Side-chain swaps in a nanobody against RNA pyrophosphohydrolase

The target is RNA pyrophosphohydrolase from Pseudomonadota: MANFKPYDERPYRPCVGIMVFNNNGLVFSGKRVDNPNNAWQLPQGGIDEGETVVEAGYRELMEETSITSVDYIAEYPDWINYDVPHNLADKLWQGQFRGQSQKWILFNFNGQDNEINIHTSHPEFVEWQWTNPLELTNKAIYFKKDVYEKINHVFLPIISDFIN

The starting nanobody, numbered sequentially along its chain, is: QVQLQESGGGLVQAGGSLRLSCAASGSIFGIIMAGWYRQAPGKQREFVAISVKSRIFYAGSVKGRFTISRDNAKNTVYLQMNSLEPEDTAVYYCNVIEGDNRYWGQGTQVTVSA

Predicted complex (target, then binder):
């Protein structure tokens, strides 16, 4: 039954996070299938063995949203760690991790909205929208707020320069 | 810089098969993503098949009929197209991502007659 390490001894799960912005400066966000409490998030997922961060970025984006029409713009310079609450950590990833270590990628979307399809074979989201990134931190689950503030600090100026 | 050259297009009767090839040349250190897109007259370009590492994605309209593959030693991407239908008529474009850059071929015409 209790077959996992104490929380404080658990590693972080390696993960890619993905910010996709459109030419209006809004970012893709989705509401998770497993979190009905109005929490929204950016696409993210685990990095597979032998996969680079950029490879994982394209793969996870395609798997969760069906989006293919993006150009790589930038990478957040550091890995960002976040902890999940103990009760969630015991339920997620078979209790193996205390949270995630994420490398963030910025993509520009240059397709049409009708290519976006969250009704995939293993759905992650029940809704999606183009979201003002400054409002994203208020819509996110509380333990991801700091992550989104950090990536906004670096990515929003880049988005502004790209659009202008 | 990467240059892409498609080949293998042409005219084929419905139910037939074609194999498209896309040879990549130039400064190649590692292709991150390779794929095929198509554009019929008056329509938007749509994805057909995409390979990222060992993961493969197909458009619903071609799944089960088309197969993407790579030969990394030759830097070549293939699209085997079986059970072709008139609706598959389009210009087919090879696309790769190498490094931070996306590259496109000039396209090859596929025409499927009834």
């Amino acid at each position: 039954m209790a077959n996992f390490k104490p929380y404080d001894e658990r590693p972080y799960r390696p993960c890619v996070g993905i910010m996709v912005f459109n030419n209006n400066g809004l970012v893709f966000s989705g509401k998770r299938v497993d979190n009905p409490n109005n929490a929204w998030q950016l696409p993210q997922g685990g990095i597979d063995e032998g996969e680079t961060v950029v490879e994982a970025g394209y793969r996870e984006l395609m798997e969760e949203t069906s989006i293919t029409s993006v150009d790589y713009i930038a990478e957040y310079p550091d890995w960002i760690n976040y902890d999940v609450p103990h009760n969630l950590a015991d339920k997620l990833w078979q209790g193996q991790f205390r949270g995630q270590s994420q490398k963030w990628i910025l993509f520009n979307f240059n397709g049409q909205d009708n290519e976006i399809n969250i009704h995939t074979s293993h759905p992650e989201f029940v809704e999606w929208q183009w979201t003002n990134p400054l409002e994203l931190t208020n819509k996110a689950i509380y333990f991801k707020k700091d992550v989104y503030e950090k990536i906004n600090h670096v990515f929003l100026p880049i988005i502004s320069d790209f659009i202008n | 810089q990467v240059q892409l050259q498609e080949s293998g297009g042409g005219l084929v009767q419905a139910g037939g098969s074609l194999r498209l090839s896309c040879a990549a040349s130039g400064s190649i250190f590692g292709i991150i993503m390779a794929g095929w897109y198509r554009q019929a007259p008056g329509k938007q370009r749509e994805f057909v098949a995409i390979s990222v590492k060992s993961r493969i994605f197909y458009a619903g309209s071609v799944k089960g009929r088309f197969t993407i593959s790579r030969d990394n030693a030759k830097n070549t991407v293939y699209l085997q197209m079986n059970s072709l239908e008139p609706e598959d008529t389009a210009v087919y474009y090879c696309n790769v991502i190498e490094g931070d850059n996306r590259y496109w071929g000039q396209g090859t015409q596929v025409t499927v007659s009834a």

All structures and outcomes here are computed rather than measured, so every effect on binding is a prediction.

Trial 1. The swap R55->H replaces a CDR2 arginine that forms a salt bridge with target E63 and rests against target R59, despite their shared charge. Predicted affinity is far lower than for the starting design, which remains the current lead. The variant has no reliable modeled placement on the target. Histidine, shorter and mostly neutral, probably cannot sustain the pairing with E63.

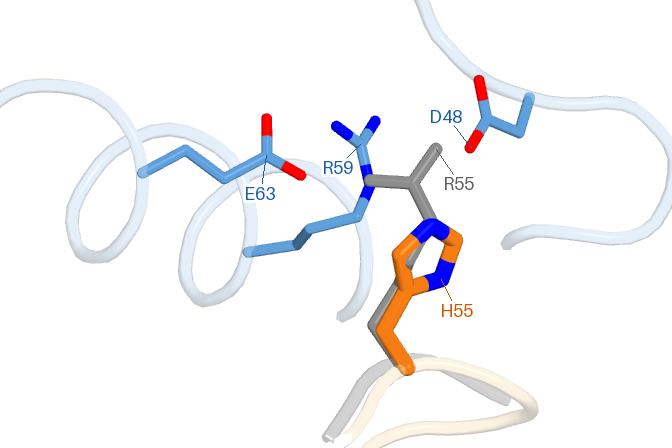
R55->H is overlaid on the earlier pose near target D48, R59 and E63, with the old side chain gray, the new one orange and target residues blue. Throughout, dashed lines are the polar contacts of just the one model drawn; the description keeps to bonds found in a majority of the models.

Trial 2. In CDR3, I97->K puts a long, charged side chain where isoleucine lies against target Y58. The swap is predicted to weaken binding greatly. With the pose uncertain, no new contacts can be assigned, but a charge may be costly in a place where a hydrocarbon covers an aromatic residue.

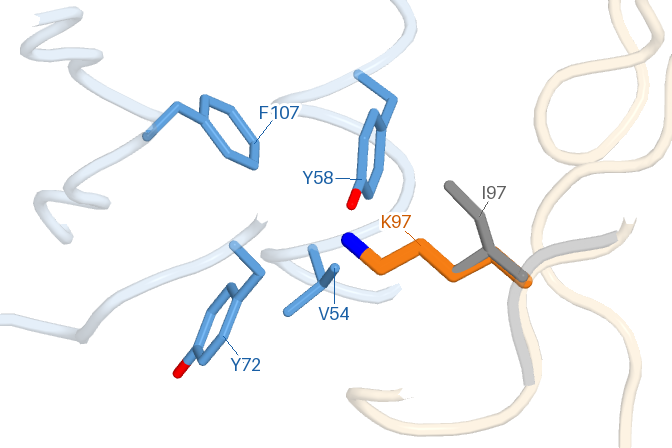
I97->K is superimposed on the earlier pose beside target V54, Y58, Y72 and F107.

Trial 3. I97->T keeps the beta branch of the isoleucine touching target Y58, in a smaller residue bearing a hydroxyl. Predicted affinity is much lower, and no dependable pose emerges. Branching alone seems insufficient without the size and nonpolar surface of isoleucine.

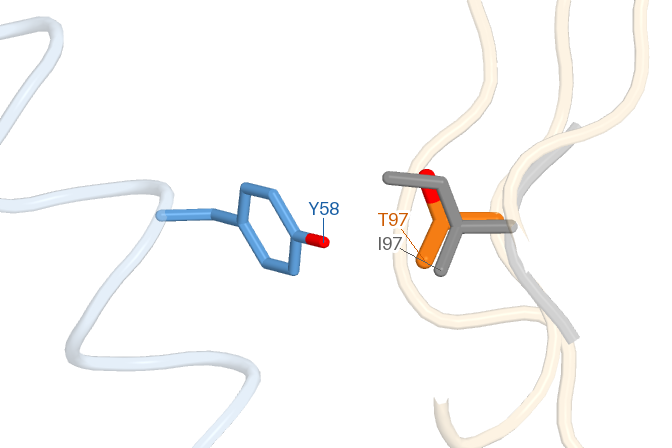
I97->T is shown with target Y58.

Trial 4. D100->R reverses the charge of a CDR3 residue that leans on Y72, in a strand of the target. This is predicted to strengthen binding, and the variant becomes the current lead. Arginine keeps the packing against Y72, adds a hydrogen bond to it and forms a salt bridge with target E75. The gain could come from these new bonds or from removing a negative charge near E75.

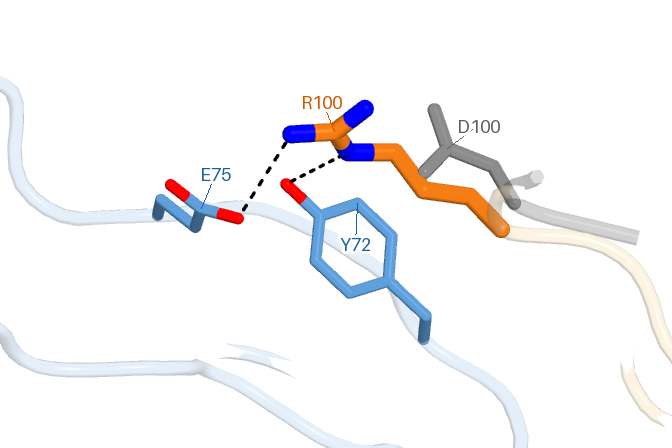
D100->R appears beside target Y72 and E75.

Trial 5. F57->R exchanges a CDR2 phenyl ring, which covers M62 and E63 on a target helix, for a flexible cation. Against the current lead, predicted affinity is far lower. Arginine still touches M62 and both contacts and hydrogen-bonds to target S66, but it leaves E63, while binder V52 loses touch with target E55. The new polar bond apparently cannot replace the fit of the ring.

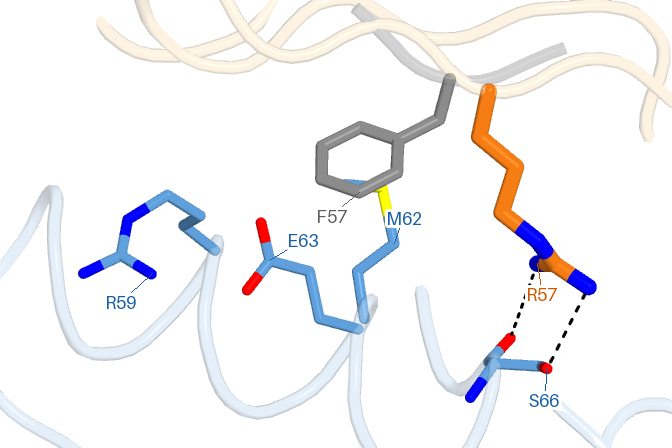
F57->R is drawn among target R59, M62, E63 and S66.

Trial 6. I97->L moves the branch point of the CDR3 side chain that meets target Y58, preserving its size and hydrophobicity. The change is predicted to weaken binding sharply. The complex cannot be modeled with confidence, so contacts offer no explanation. Since even an isomer fares poorly, the exact shape of isoleucine probably matters.

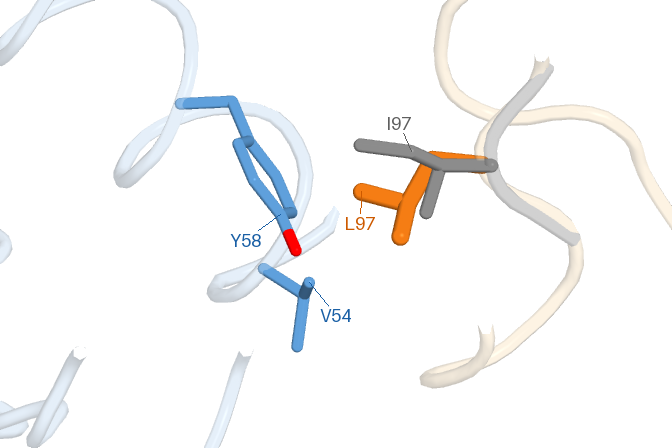
I97->L is laid over the earlier pose next to target V54 and Y58.

Trial 7. With I97->E, a carboxylate takes the place of the hydrocarbon beside target Y58. Predicted affinity is far lower, and the binding mode is left unresolved. Together with lysine, threonine and leucine, glutamate suggests that this position needs both the nonpolar character and the contour of isoleucine.

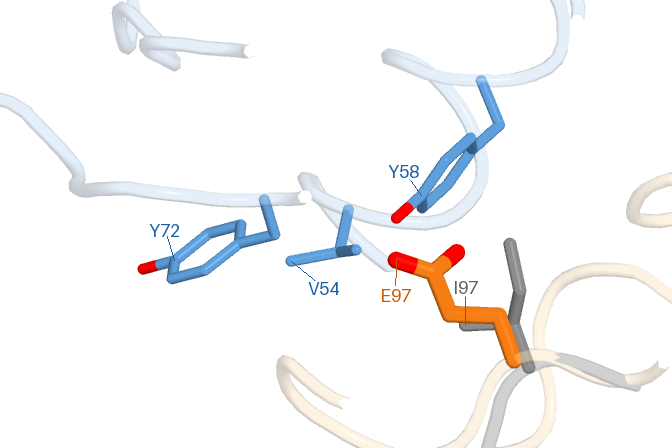
I97->E is placed on the earlier pose with target V54, Y58 and Y72.

Trial 8. F57->Y adds a hydroxyl to the CDR2 ring lying over target M62 and E63. The swap is predicted to weaken binding. Tyrosine retains that packing and gains a hydrogen bond to E63, so the contacts alone do not explain the loss. One possibility is that stripping water from the hydroxyl and the carboxylate costs more than their bond returns.

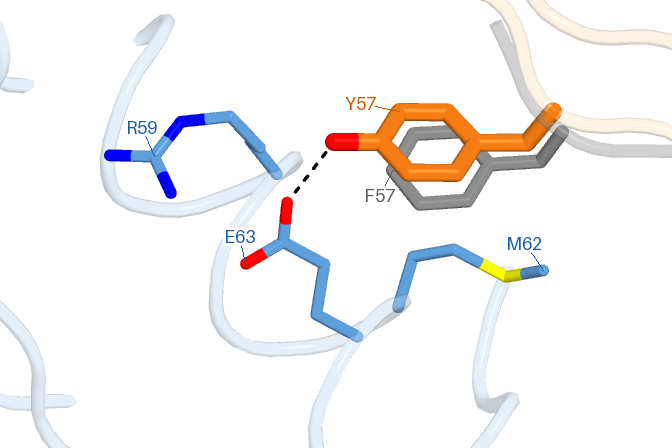
F57->Y is shown against target R59, M62 and E63.

Trial 9. F57->N substitutes a small amide for the same ring over target M62 and E63. Predicted affinity is lower than for the current lead. Asparagine reaches only M62, and binder V52 shifts its contact from target E55 to M62. All the replacements tried at position 57 add polarity, which suggests that a broad, nonpolar face suits this part of the helix.

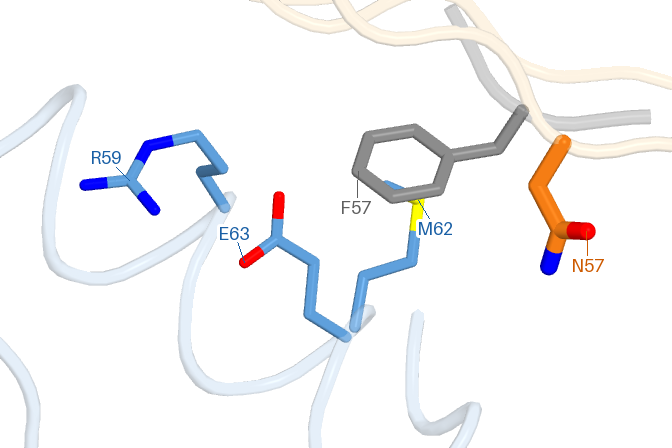
F57->N is drawn with target R59, M62 and E63.

Trial 10. In CDR1, I32->V trims a carbon from a side chain that touches target V54 and E55 in the current lead. Predicted affinity is higher, and the swap is carried forward alongside R100. Valine keeps those neighbors and also meets target Y58, as isoleucine does in the starting model. The smaller residue may let the loop settle more comfortably against the helix.

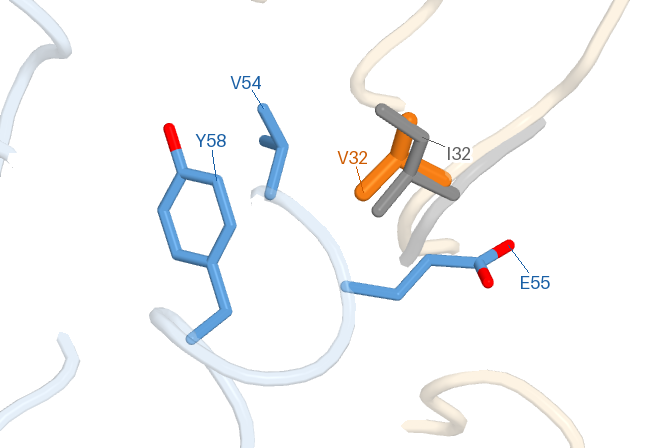
I32->V appears with target V54, E55 and Y58.

Trial 11. R55->E reverses the charge of the CDR2 arginine, which in the current lead forms salt bridges with target D48 and E63 while lying along target R59. The reversal is predicted to weaken binding severely. Glutamate still touches R59 but now faces like charges at D48 and E63. Elsewhere, binder F47 parts from target T68, and binder K53 loses its salt bridge with target E55. As the histidine result also suggests, pairing with the acidic residues seems to matter more than avoiding the charge of R59.

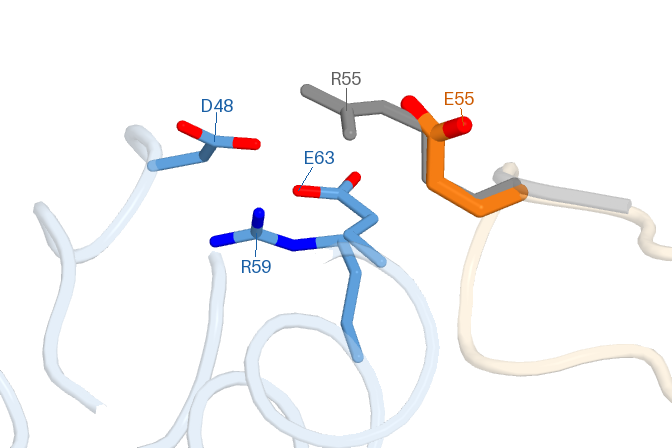
R55->E is shown among target D48, R59 and E63.

Trial 12. V52->I adds a carbon to a CDR2 residue whose contact is with target E55. The swap is predicted to strengthen binding and joins V32 and R100 in the current lead. Isoleucine extends across target E55, Y58 and R59, although binder M33 loses contact with target Y58 and binder I50 with target M62. Fuller coverage of the helix from position 52 plausibly outweighs those losses.

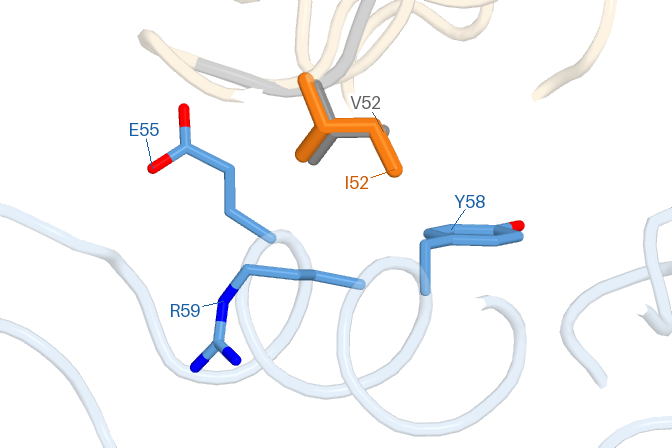
V52->I is drawn beside target E55, Y58 and R59.

Trial 13. V32->H introduces a polar ring where the CDR1 valine nestles among target V54, E55 and Y58. Predicted affinity is much lower. Histidine touches E55 and hydrogen-bonds to it but gives up V54 and Y58, while binder M33 regains Y58. With valine also preferred to isoleucine, the site appears to suit a compact hydrophobic group.

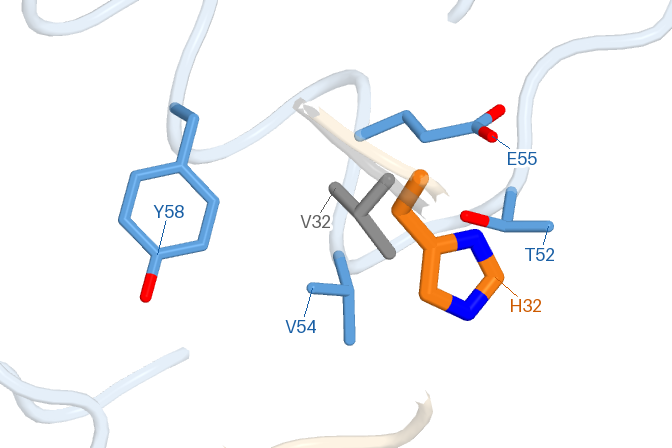
V32->H is shown near target T52, V54, E55 and Y58.

Trial 14. R102->Y replaces a CDR3 arginine that hydrogen-bonds to the backbone of target T68 and V70 and forms a salt bridge with target D71. This swap is predicted to weaken binding greatly, and it yields no trustworthy arrangement of the complex. Tyrosine presumably cannot reproduce the guanidinium group's combination of positive charge and hydrogen-bond donors.

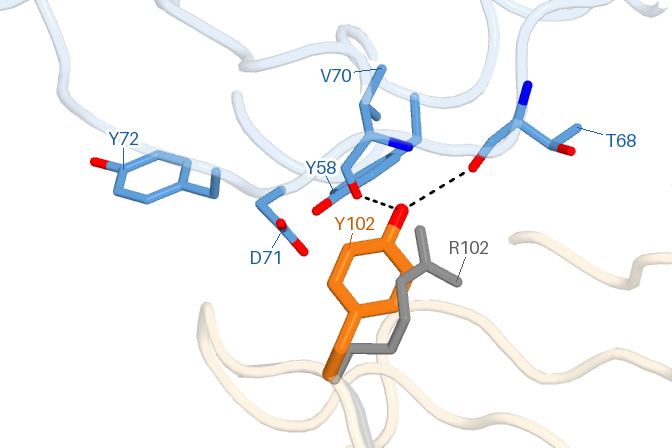
R102->Y appears with target Y58, T68, V70, D71 and Y72.

Trial 15. R100->N puts a neutral amide in place of the CDR3 arginine that rests on target Y72, hydrogen-bonds to it and pairs with target E75. Predicted affinity is essentially unchanged, and the current lead keeps arginine. Asparagine retains only the packing against Y72. The gain in trial 4 may therefore owe more to removing aspartate's negative charge than to the bonds arginine adds.

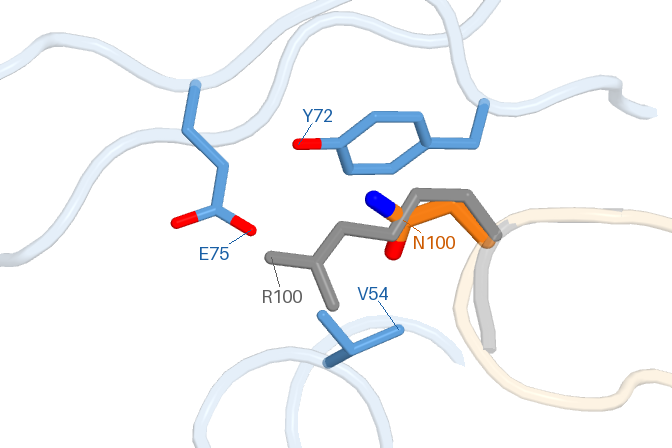
R100->N is drawn near target V54, Y72 and E75.

The best design overall carries I32->V, V52->I and D100->R. Its interface is modeled with confidence, and its predicted affinity is far higher than that of the starting nanobody. Its sequence is: QVQLQESGGGLVQAGGSLRLSCAASGSIFGIVMAGWYRQAPGKQREFVAISIKSRIFYAGSVKGRFTISRDNAKNTVYLQMNSLEPEDTAVYYCNVIEGRNRYWGQGTQVTVSA

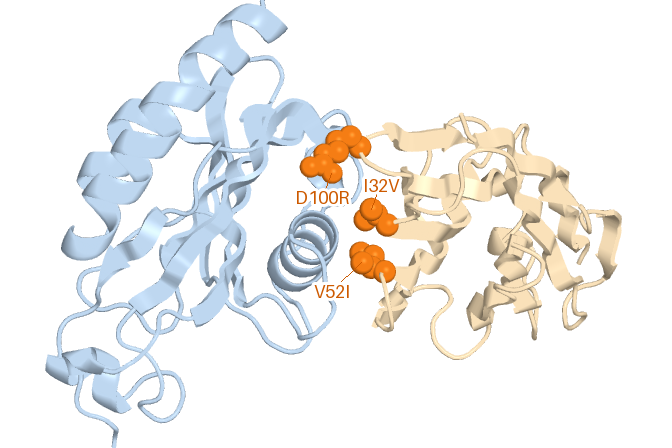
The whole final complex is shown with the target pale blue, the binder pale orange and the side chains that differ from the start as orange spheres.

The predictions favor a binder that fits nonpolar side chains closely against the target's helical surface from V54 to E63. On the binder, that means a compact valine at 32, the larger isoleucine at 52, phenylalanine at 57 and isoleucine at 97, with positions 32, 52 and 97 converging on target Y58. Framework residues Y37, Q44 and F47, along with I50 and K53 in CDR2, also touch the target in the final model, but their preferences are untested.

Around this core, the predictions favor arginine at binder position 55, facing target D48 and E63, and at 102, facing target D71 and the nearby backbone. Binder position 100, against target Y72, is more tolerant, with arginine and neutral asparagine serving about equally.

The choices to avoid are acidic residues at binder positions 55 and 100, the loss of arginine at 55 or 102, polar groups at 32, 57 or 97, and even a change of branching at 97. In these models, a new hydrogen bond to the target does not make up for disturbing a well-fitted nonpolar contact.